Designing a Minibinder for the SRPBCC Domain-Containing Protein of Unclassified Aureispira

The target is an SRPBCC domain-containing protein from unclassified Aureispira.

Target sequence: MKSCHTQTIINAPISKVWAILTDFDRYPEWNPLVGKVWGTVKEGRIVFAHILPLKNVFPIQIISLKKQQKIVWKGTLLNASIMMGEHYYELKDLGNNQTELQHGERFSGWASQWLNGWMLTKLQDSYKYHNQKLKIIAEQGTL

Starting minibinder: MKITEEQREALERMRRILIRLLREDTGFSEDERAFMRYLLYITETRLESGEVDEFIFGFAANAVSALDRKSR

Folding the sequences together gives this model.
Amino acid sequence: MKSCHTQTIINAPISKVWAILTDFDRYPEWNPLVGKVWGTVKEGRIVFAHILPLKNVFPIQIISLKKQQKIVWKGTLLNASIMMGEHYYELKDLGNNQTELQHGERFSGWASQWLNGWMLTKLQDSYKYHNQKLKIIAEQGTL
Amino acid sequence: MKITEEQREALERMRRILIRLLREDTGFSEDERAFMRYLLYITETRLESGEVDEFIFGFAANAVSALDRKSR
């Protein structure tokens, strides 16, 4: 299984981090990975998202949307047997107005074998950059 | 990003390979053929625009090379 994973400590309450991550309409203002989102974001629903590094709009299915715990969505290339990416945010309240963010993606399908080491490293760096943008906004003290 | 001359030449070679694989009876499954059509779309749109992201180029190049080897 090919994957990338990042972890970031954000010095803000989990409720604030959650509010930013679930305010999909404002993603274009800060999010370097996901821009505009079209559709109703609810578990099981399919929405369309501008995936900025790929310079294209993709359908994604919301798999999990658990308040102050996790957001999981998946996207497929043609079908899941060819290639599927499962993107996740996982939040943990550390207390003391600190939140742990786990942010990554797991790839499956036979075409995923052609994601090699440098590609996965580049993707992980992009996720780290995303996390720093989120950290800055969350820690400014206002929404 | 503006494609380099090396990338343009590679994309043109990839395009020729994909067209050949799609026209010949090479024993590929319907899913593999659908993926080849997707790769061809990627290749042609990037040649037309003159821009390609390094990630997309690398993925497509790896995939086409592997499919070509499998066909032989």

All structures and binding outcomes below are computed by a model, not measured in a laboratory.

1. The first mutant carries one change, G58Y, in helix 3 of the binder. Glycine has no side chain to offer, and G58 makes only slight contact with the target's W118 and M119. Tyrosine puts a large aromatic ring with a polar tip in its place. The mutant is predicted to bind more weakly than the starting design, which remains the current lead. The model does not place the new ring reliably, so there are no new contacts to read. A plausible reason is size: a spot filled by a bare glycine may have little room for a bulky ring.

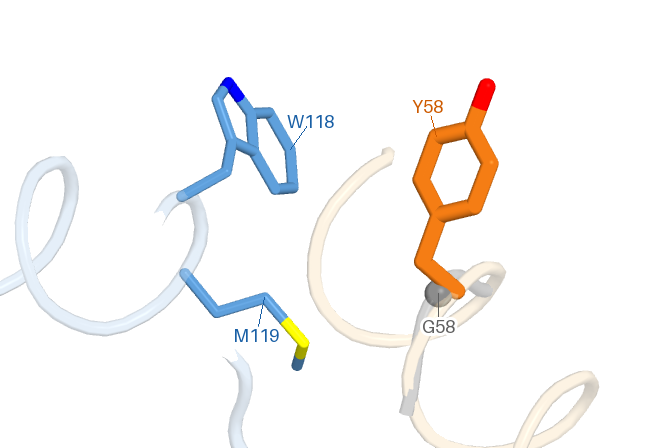
Close-up of G58Y near the target's W118 and M119, with the old side chain in gray, the new one in orange and the target's residues in blue. Here and below, any dashes link polar atoms that lie close in one sampled model; the text goes by what most predictions agree on, which may be fewer bonds.

2. The second mutant combines two changes in helix 3, F59L/A66H. In the current lead, F59 sits in a greasy pocket made by the target's M83, A111, W114, L115 and M119, while A66 lies against W114. Leucine keeps F59's oily character but loses the aromatic ring; histidine is larger and more polar than alanine. The pair scores far below the current lead, which stays in place. Neither new side chain has a dependable modelled position. Losing the ring at 59 and adding bulk at 66 could each hurt, and this mutant cannot tell them apart.

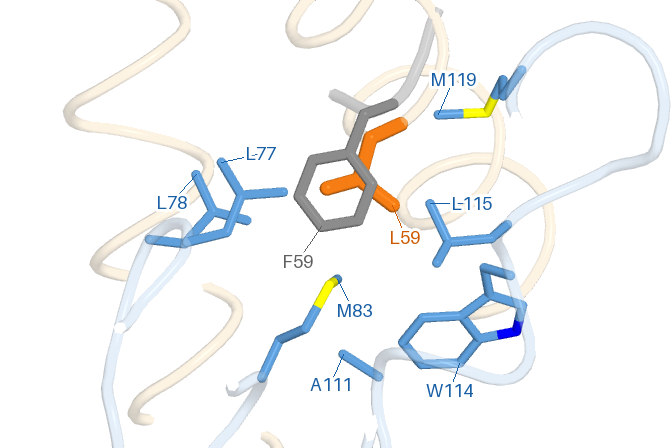
Close-up of F59L with the target's L77, L78, M83, A111, W114, L115 and M119.

3. Next comes A66Y alone. A66 is a small helix 3 residue resting on the target's W114, and tyrosine replaces its single methyl group with a full ring. The change is predicted to destabilize the complex, and the current lead is still the starting design. The tyrosine's position is too uncertain to describe. Size is the likely problem: although aromatic rings often pair well with tryptophan, the space beside W114 at this position may suit only something small.

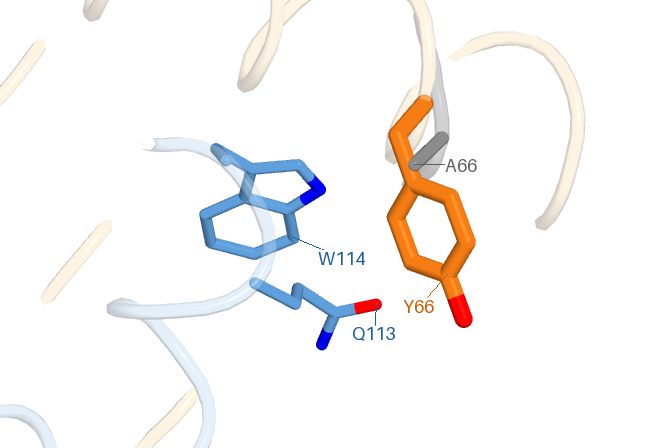
Close-up of A66Y with the target's Q113 and W114.

4. The fourth mutant is L67F, near the end of helix 3. In the current lead, L67 touches only W114 of the target. Phenylalanine is also hydrophobic, but larger, flat and aromatic. This mutant is predicted to bind much more tightly and becomes the current lead. F67 keeps the contact with W114 and adds one with W110. The likely reason is that an aromatic ring offers more greasy surface to a pair of tryptophans than leucine does.

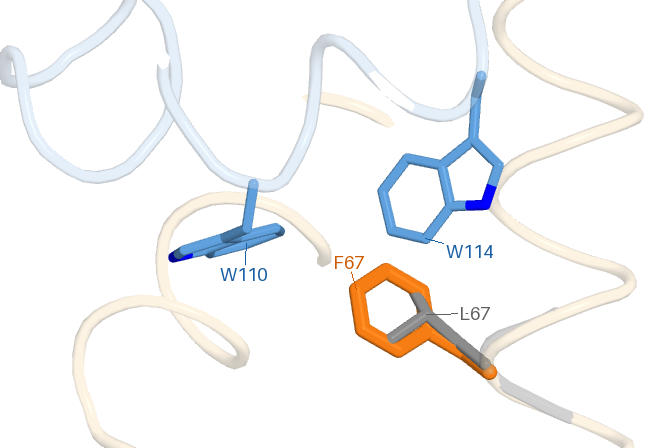
Close-up of L67F with the target's W110 and W114.

5. With F67 now in the background, the next mutant is D31S/F59Q. D31, in helix 2, hydrogen-bonds to the target's N79 and S81 and also contacts I82. F59 now nestles among M83, A111, W114 and L115. Serine is small and uncharged; glutamine is polar where phenylalanine was greasy. The double mutant falls far below the current lead, which is kept. The model gives no trustworthy placement for either replacement. Putting a polar side chain into a hydrophobic pocket is a likely cost, but the loss of D31's acid group may contribute as well.

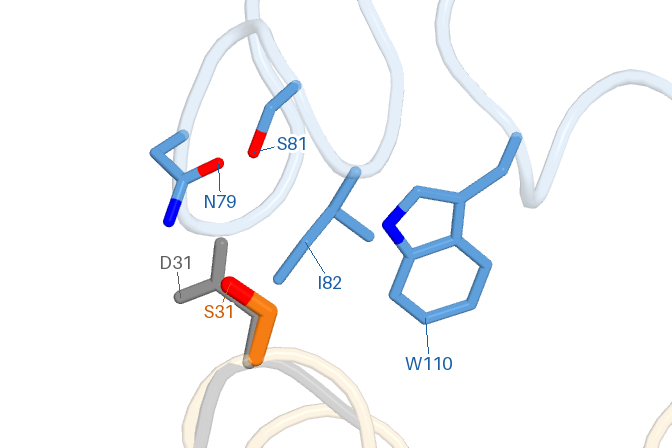
Close-up of D31S, laid onto the earlier design's pose, with the target's N79, S81, I82 and W110.

6. F35L/F59E changes two phenylalanines at once. F35, in helix 2, has the broadest set of contacts in the binder: L77, L78, I82, W110, A111 and W114 of the target. F59, in helix 3, has the four neighbors just described. Leucine is a smaller, non-aromatic substitute, while glutamate brings a negative charge. The complex is predicted to be strongly destabilized, and the current lead does not change. No new contacts can be assigned with confidence. A charge among oily residues is probably costly at 59, though the loss of F35's ring could matter too.

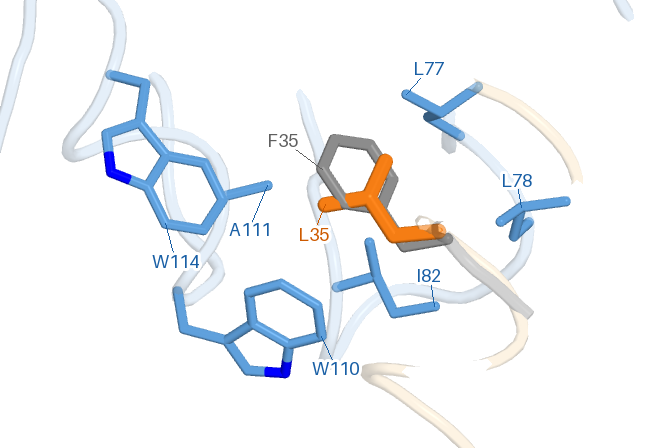
Close-up of F35L, laid onto the earlier design's pose, with the target's L77, L78, I82, W110, A111 and W114.

7. The seventh mutant is D31W/D53M. D31 has the hydrogen bonds to N79 and S81 and the contact with I82; D53, in a loop, only grazes the target's P53. Both changes swap an acid for a hydrophobic side chain, and tryptophan is much the larger. The mutant scores far below the current lead, which carries on unchanged. Where the new side chains settle is unclear. Since D31 has much more to lose than D53, giving up its polar contacts is the likelier cause, but the pair does not prove it.

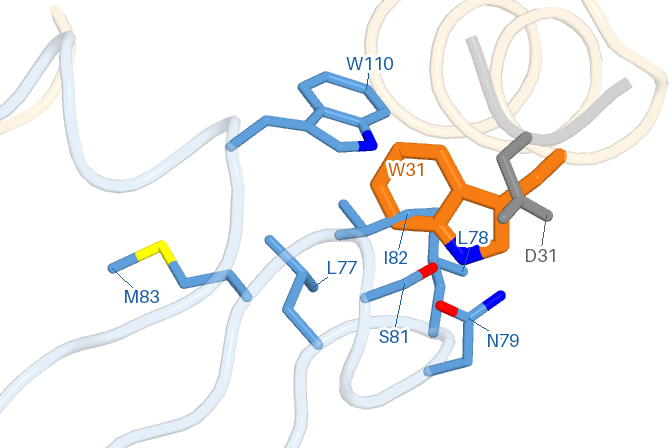
Close-up of D31W, laid onto the earlier design's pose, with the target's L77, L78, N79, S81, I82, M83 and W110.

8. K2P/F55M joins a change in the N-terminal loop to one in helix 3. K2 has no lasting contact with the target, whereas F55 meets L115, M119 and L123. Methionine is still hydrophobic, but flexible rather than ring-shaped. The mutant is predicted to bind more tightly, so both changes enter the current lead. P2 remains away from the target, and M55 touches M119 and L123 but no longer L115. The contacts do not explain the gain, because one is lost and none is added. They show only that this greasy patch accepts a side chain without a ring.

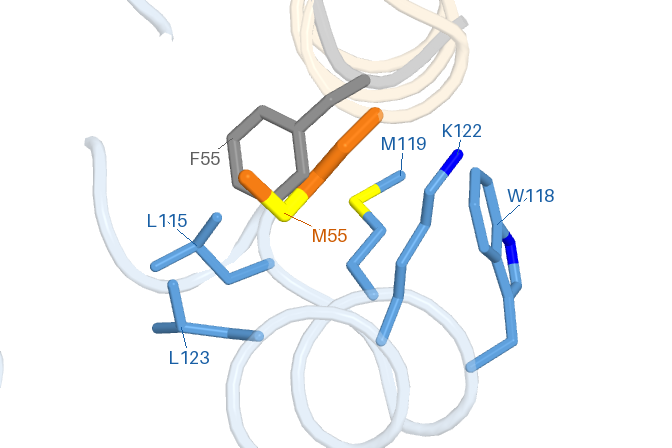
Close-up of F55M with the target's L115, W118, M119, K122 and L123.

9. The next mutant is D53E/F67L. In the current lead, D53 has no stable partner on the target, and F67 covers W110 and W114. Glutamate keeps the negative charge on a longer side chain; leucine restores the residue that the starting design had at 67. Together they are predicted to weaken binding, and the current lead holds. E53 gains a salt bridge with the target's K55, while L67 keeps W114 but loses W110. The lost aromatic contact probably outweighs the new charge pair, which agrees with the effect of L67F on its own.

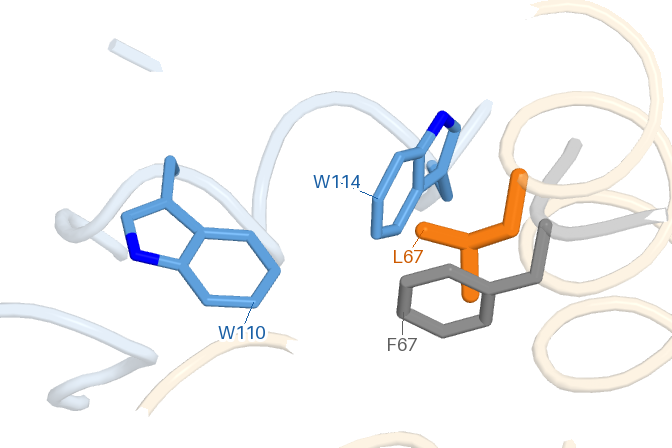
Close-up of F67L with the target's W110 and W114.

10. E54W/A66V alters two helix 3 positions. E54 lies against the target's W118 and forms a salt bridge with K122; A66 rests on W114. Tryptophan is big and uncharged, and valine is somewhat bulkier than alanine. The double mutant is predicted to bind far more weakly, leaving the current lead as it was. Neither new side chain can be located confidently. Tryptophan cannot form the salt bridge with K122, a likely penalty, though valine's extra bulk may add to it.

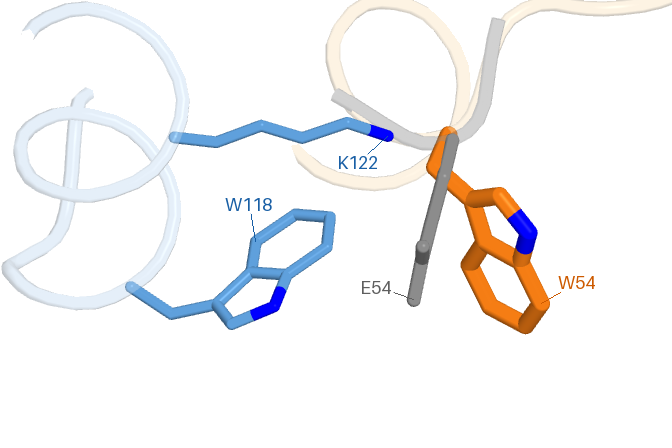
Close-up of E54W with the target's W118 and K122.

11. A63R is a single change in helix 3. A63 is a small residue set against the target's W114, and arginine is long and positively charged. The mutant scores far below the current lead, which is retained. The arginine has no reliable modelled position. Its size and charge are both poor matches for a place where a methyl group sits against a tryptophan.

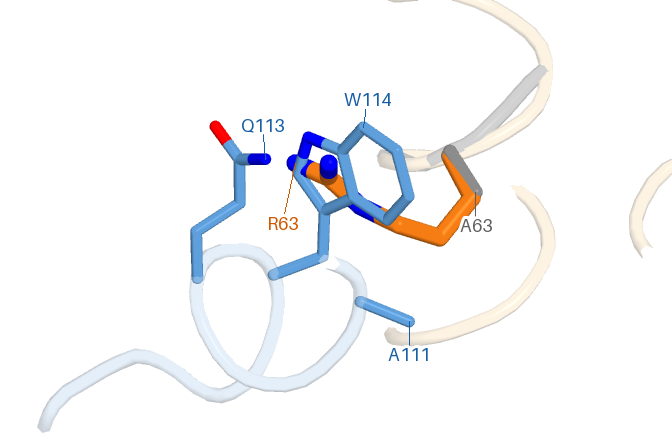
Close-up of A63R, laid onto the earlier design's pose, with the target's A111, Q113 and W114.

12. E54D/M55I changes neighboring helix 3 residues. E54 has its contact with W118 and its salt bridge with K122, and M55 touches M119 and L123. Aspartate is a shorter acid; isoleucine is a stiffer, branched hydrophobic residue. The pair is predicted to stabilize the complex, and it becomes the current lead. D54 keeps both of E54's contacts, while I55 keeps M55's and also reaches K122. The likely reason is that the charge and the greasy surface are both preserved, with a little more contact at 55, but the two changes are not separated.

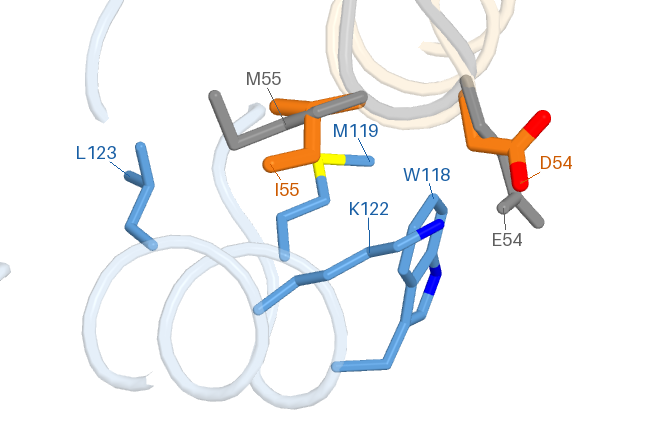
Close-up of M55I and E54D with the target's W118, M119, K122 and L123.

13. D31L/A63I brings together two positions already met. D31 bonds to N79 and S81 and touches I82; A63 sits on W114. Both replacements are larger hydrophobic residues. The mutant is predicted to bind far more weakly, so the current lead stands. Neither side chain is placed with any certainty. Leucine cannot replace aspartate's hydrogen bonds, and isoleucine may be too bulky beside W114; either could account for the drop.

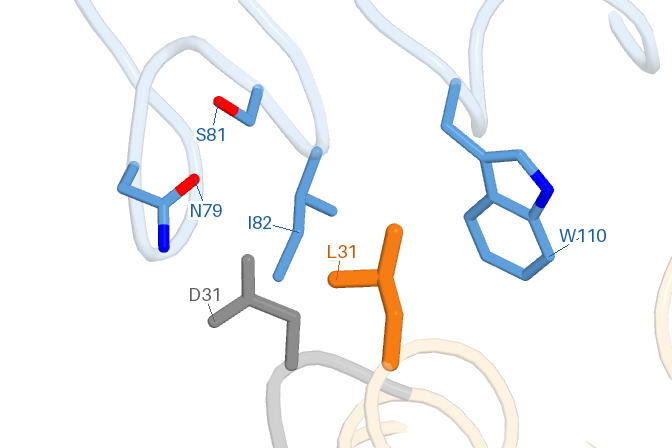
Close-up of D31L with the target's N79, S81, I82 and W110.

14. A66S is a small change in helix 3: serine is close to alanine in size but adds a hydroxyl group. A66 contacts W114. The mutant scores level with the current lead and does not replace it. S66 keeps the same contact, which suggests that a small side chain is enough here, even a slightly polar one.

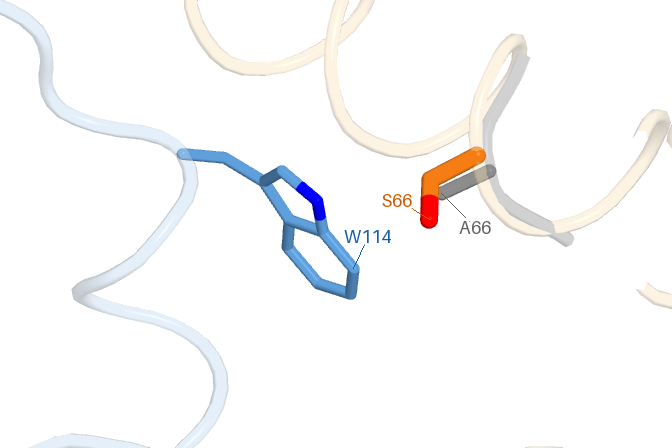
Close-up of A66S with the target's W114.

15. E6R/R72Q changes helix 1 and the C-terminal loop. Neither E6 nor R72 has a steady contact with the target. Predicted binding is essentially unchanged, and the current lead remains. R6 and Q72 do not engage the target either, so the flat result is unsurprising, even though the charges differ.

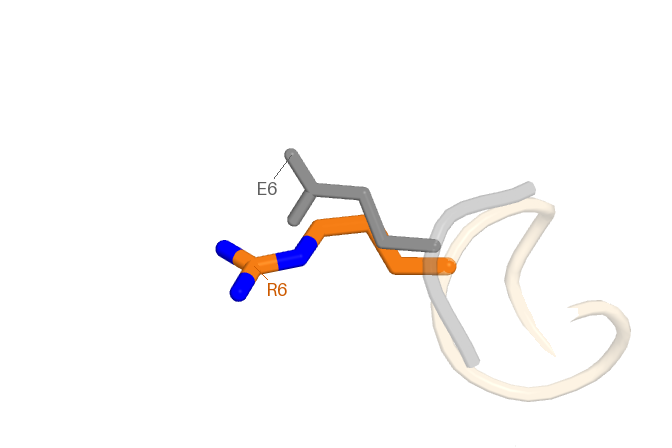
Close-up of E6R, with no target residue close enough to be drawn.

16. The last mutant is A66S/R72Q. A66 touches W114, and R72 touches nothing on the target. This pair also scores about the same as the current lead, which is not replaced. S66 keeps W114, and Q72 stays free. Elsewhere, the binder's R46 gains a hydrogen bond to the backbone of the target's L54, but the prediction shows no clear benefit from it.

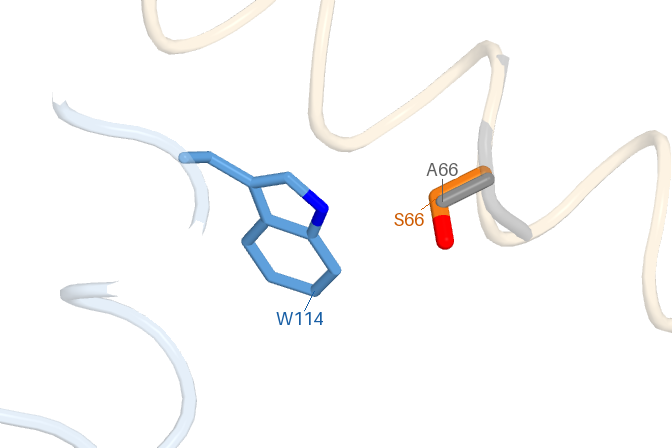
Close-up of A66S, in the mutant that also carries R72Q, with the target's W114.

The overall best is therefore the E54D/M55I mutant, which also carries K2P and L67F. It is predicted to bind far more tightly than the starting design.

Final design: MPITEEQREALERMRRILIRLLREDTGFSEDERAFMRYLLYITETRLESGEVDDIIFGFAANAVSAFDRKSR

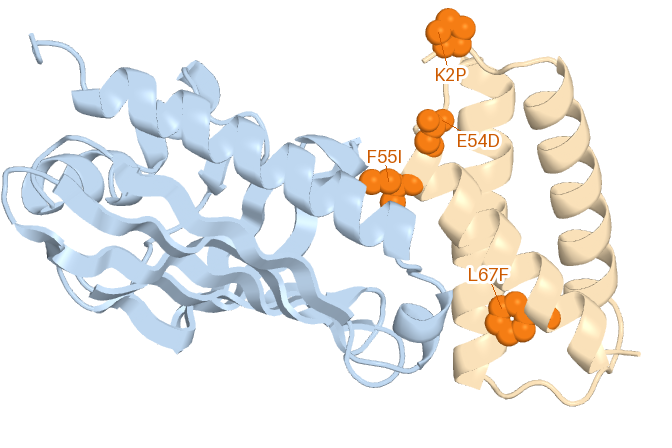
The whole final complex, with the target in pale blue, the binder in pale orange and the side chains that differ from the start as orange spheres.

What this target wants from a binder, as far as the predictions go, is a greasy, partly aromatic face with a few well-placed acids. Position 67 gives the clearest lesson: phenylalanine, which reaches both W110 and W114, is favored over leucine. Phenylalanine is also the best residue tried at 59, where leucine, glutamine and glutamate all appear in much weaker mutants, and at 35, where only leucine was tried; every one of those tests included a second change. Position 55 needs a hydrophobic side chain but not a ring, since methionine and isoleucine both appear in improved designs.

Beside W114, positions 63 and 66 favor small residues. Arginine at 63 and tyrosine at 66 each do harm alone, while serine at 66 matches alanine. At 58, glycine is preferred to tyrosine. Position 54 suits an acid that can pair with K122, and aspartate at 31 is worth keeping for N79 and S81, although its replacements were never tested alone. The predictions advise against bulk in the tight places, charge or polarity in the greasy pocket around 59, and counting on a new polar contact to make up for a lost aromatic one.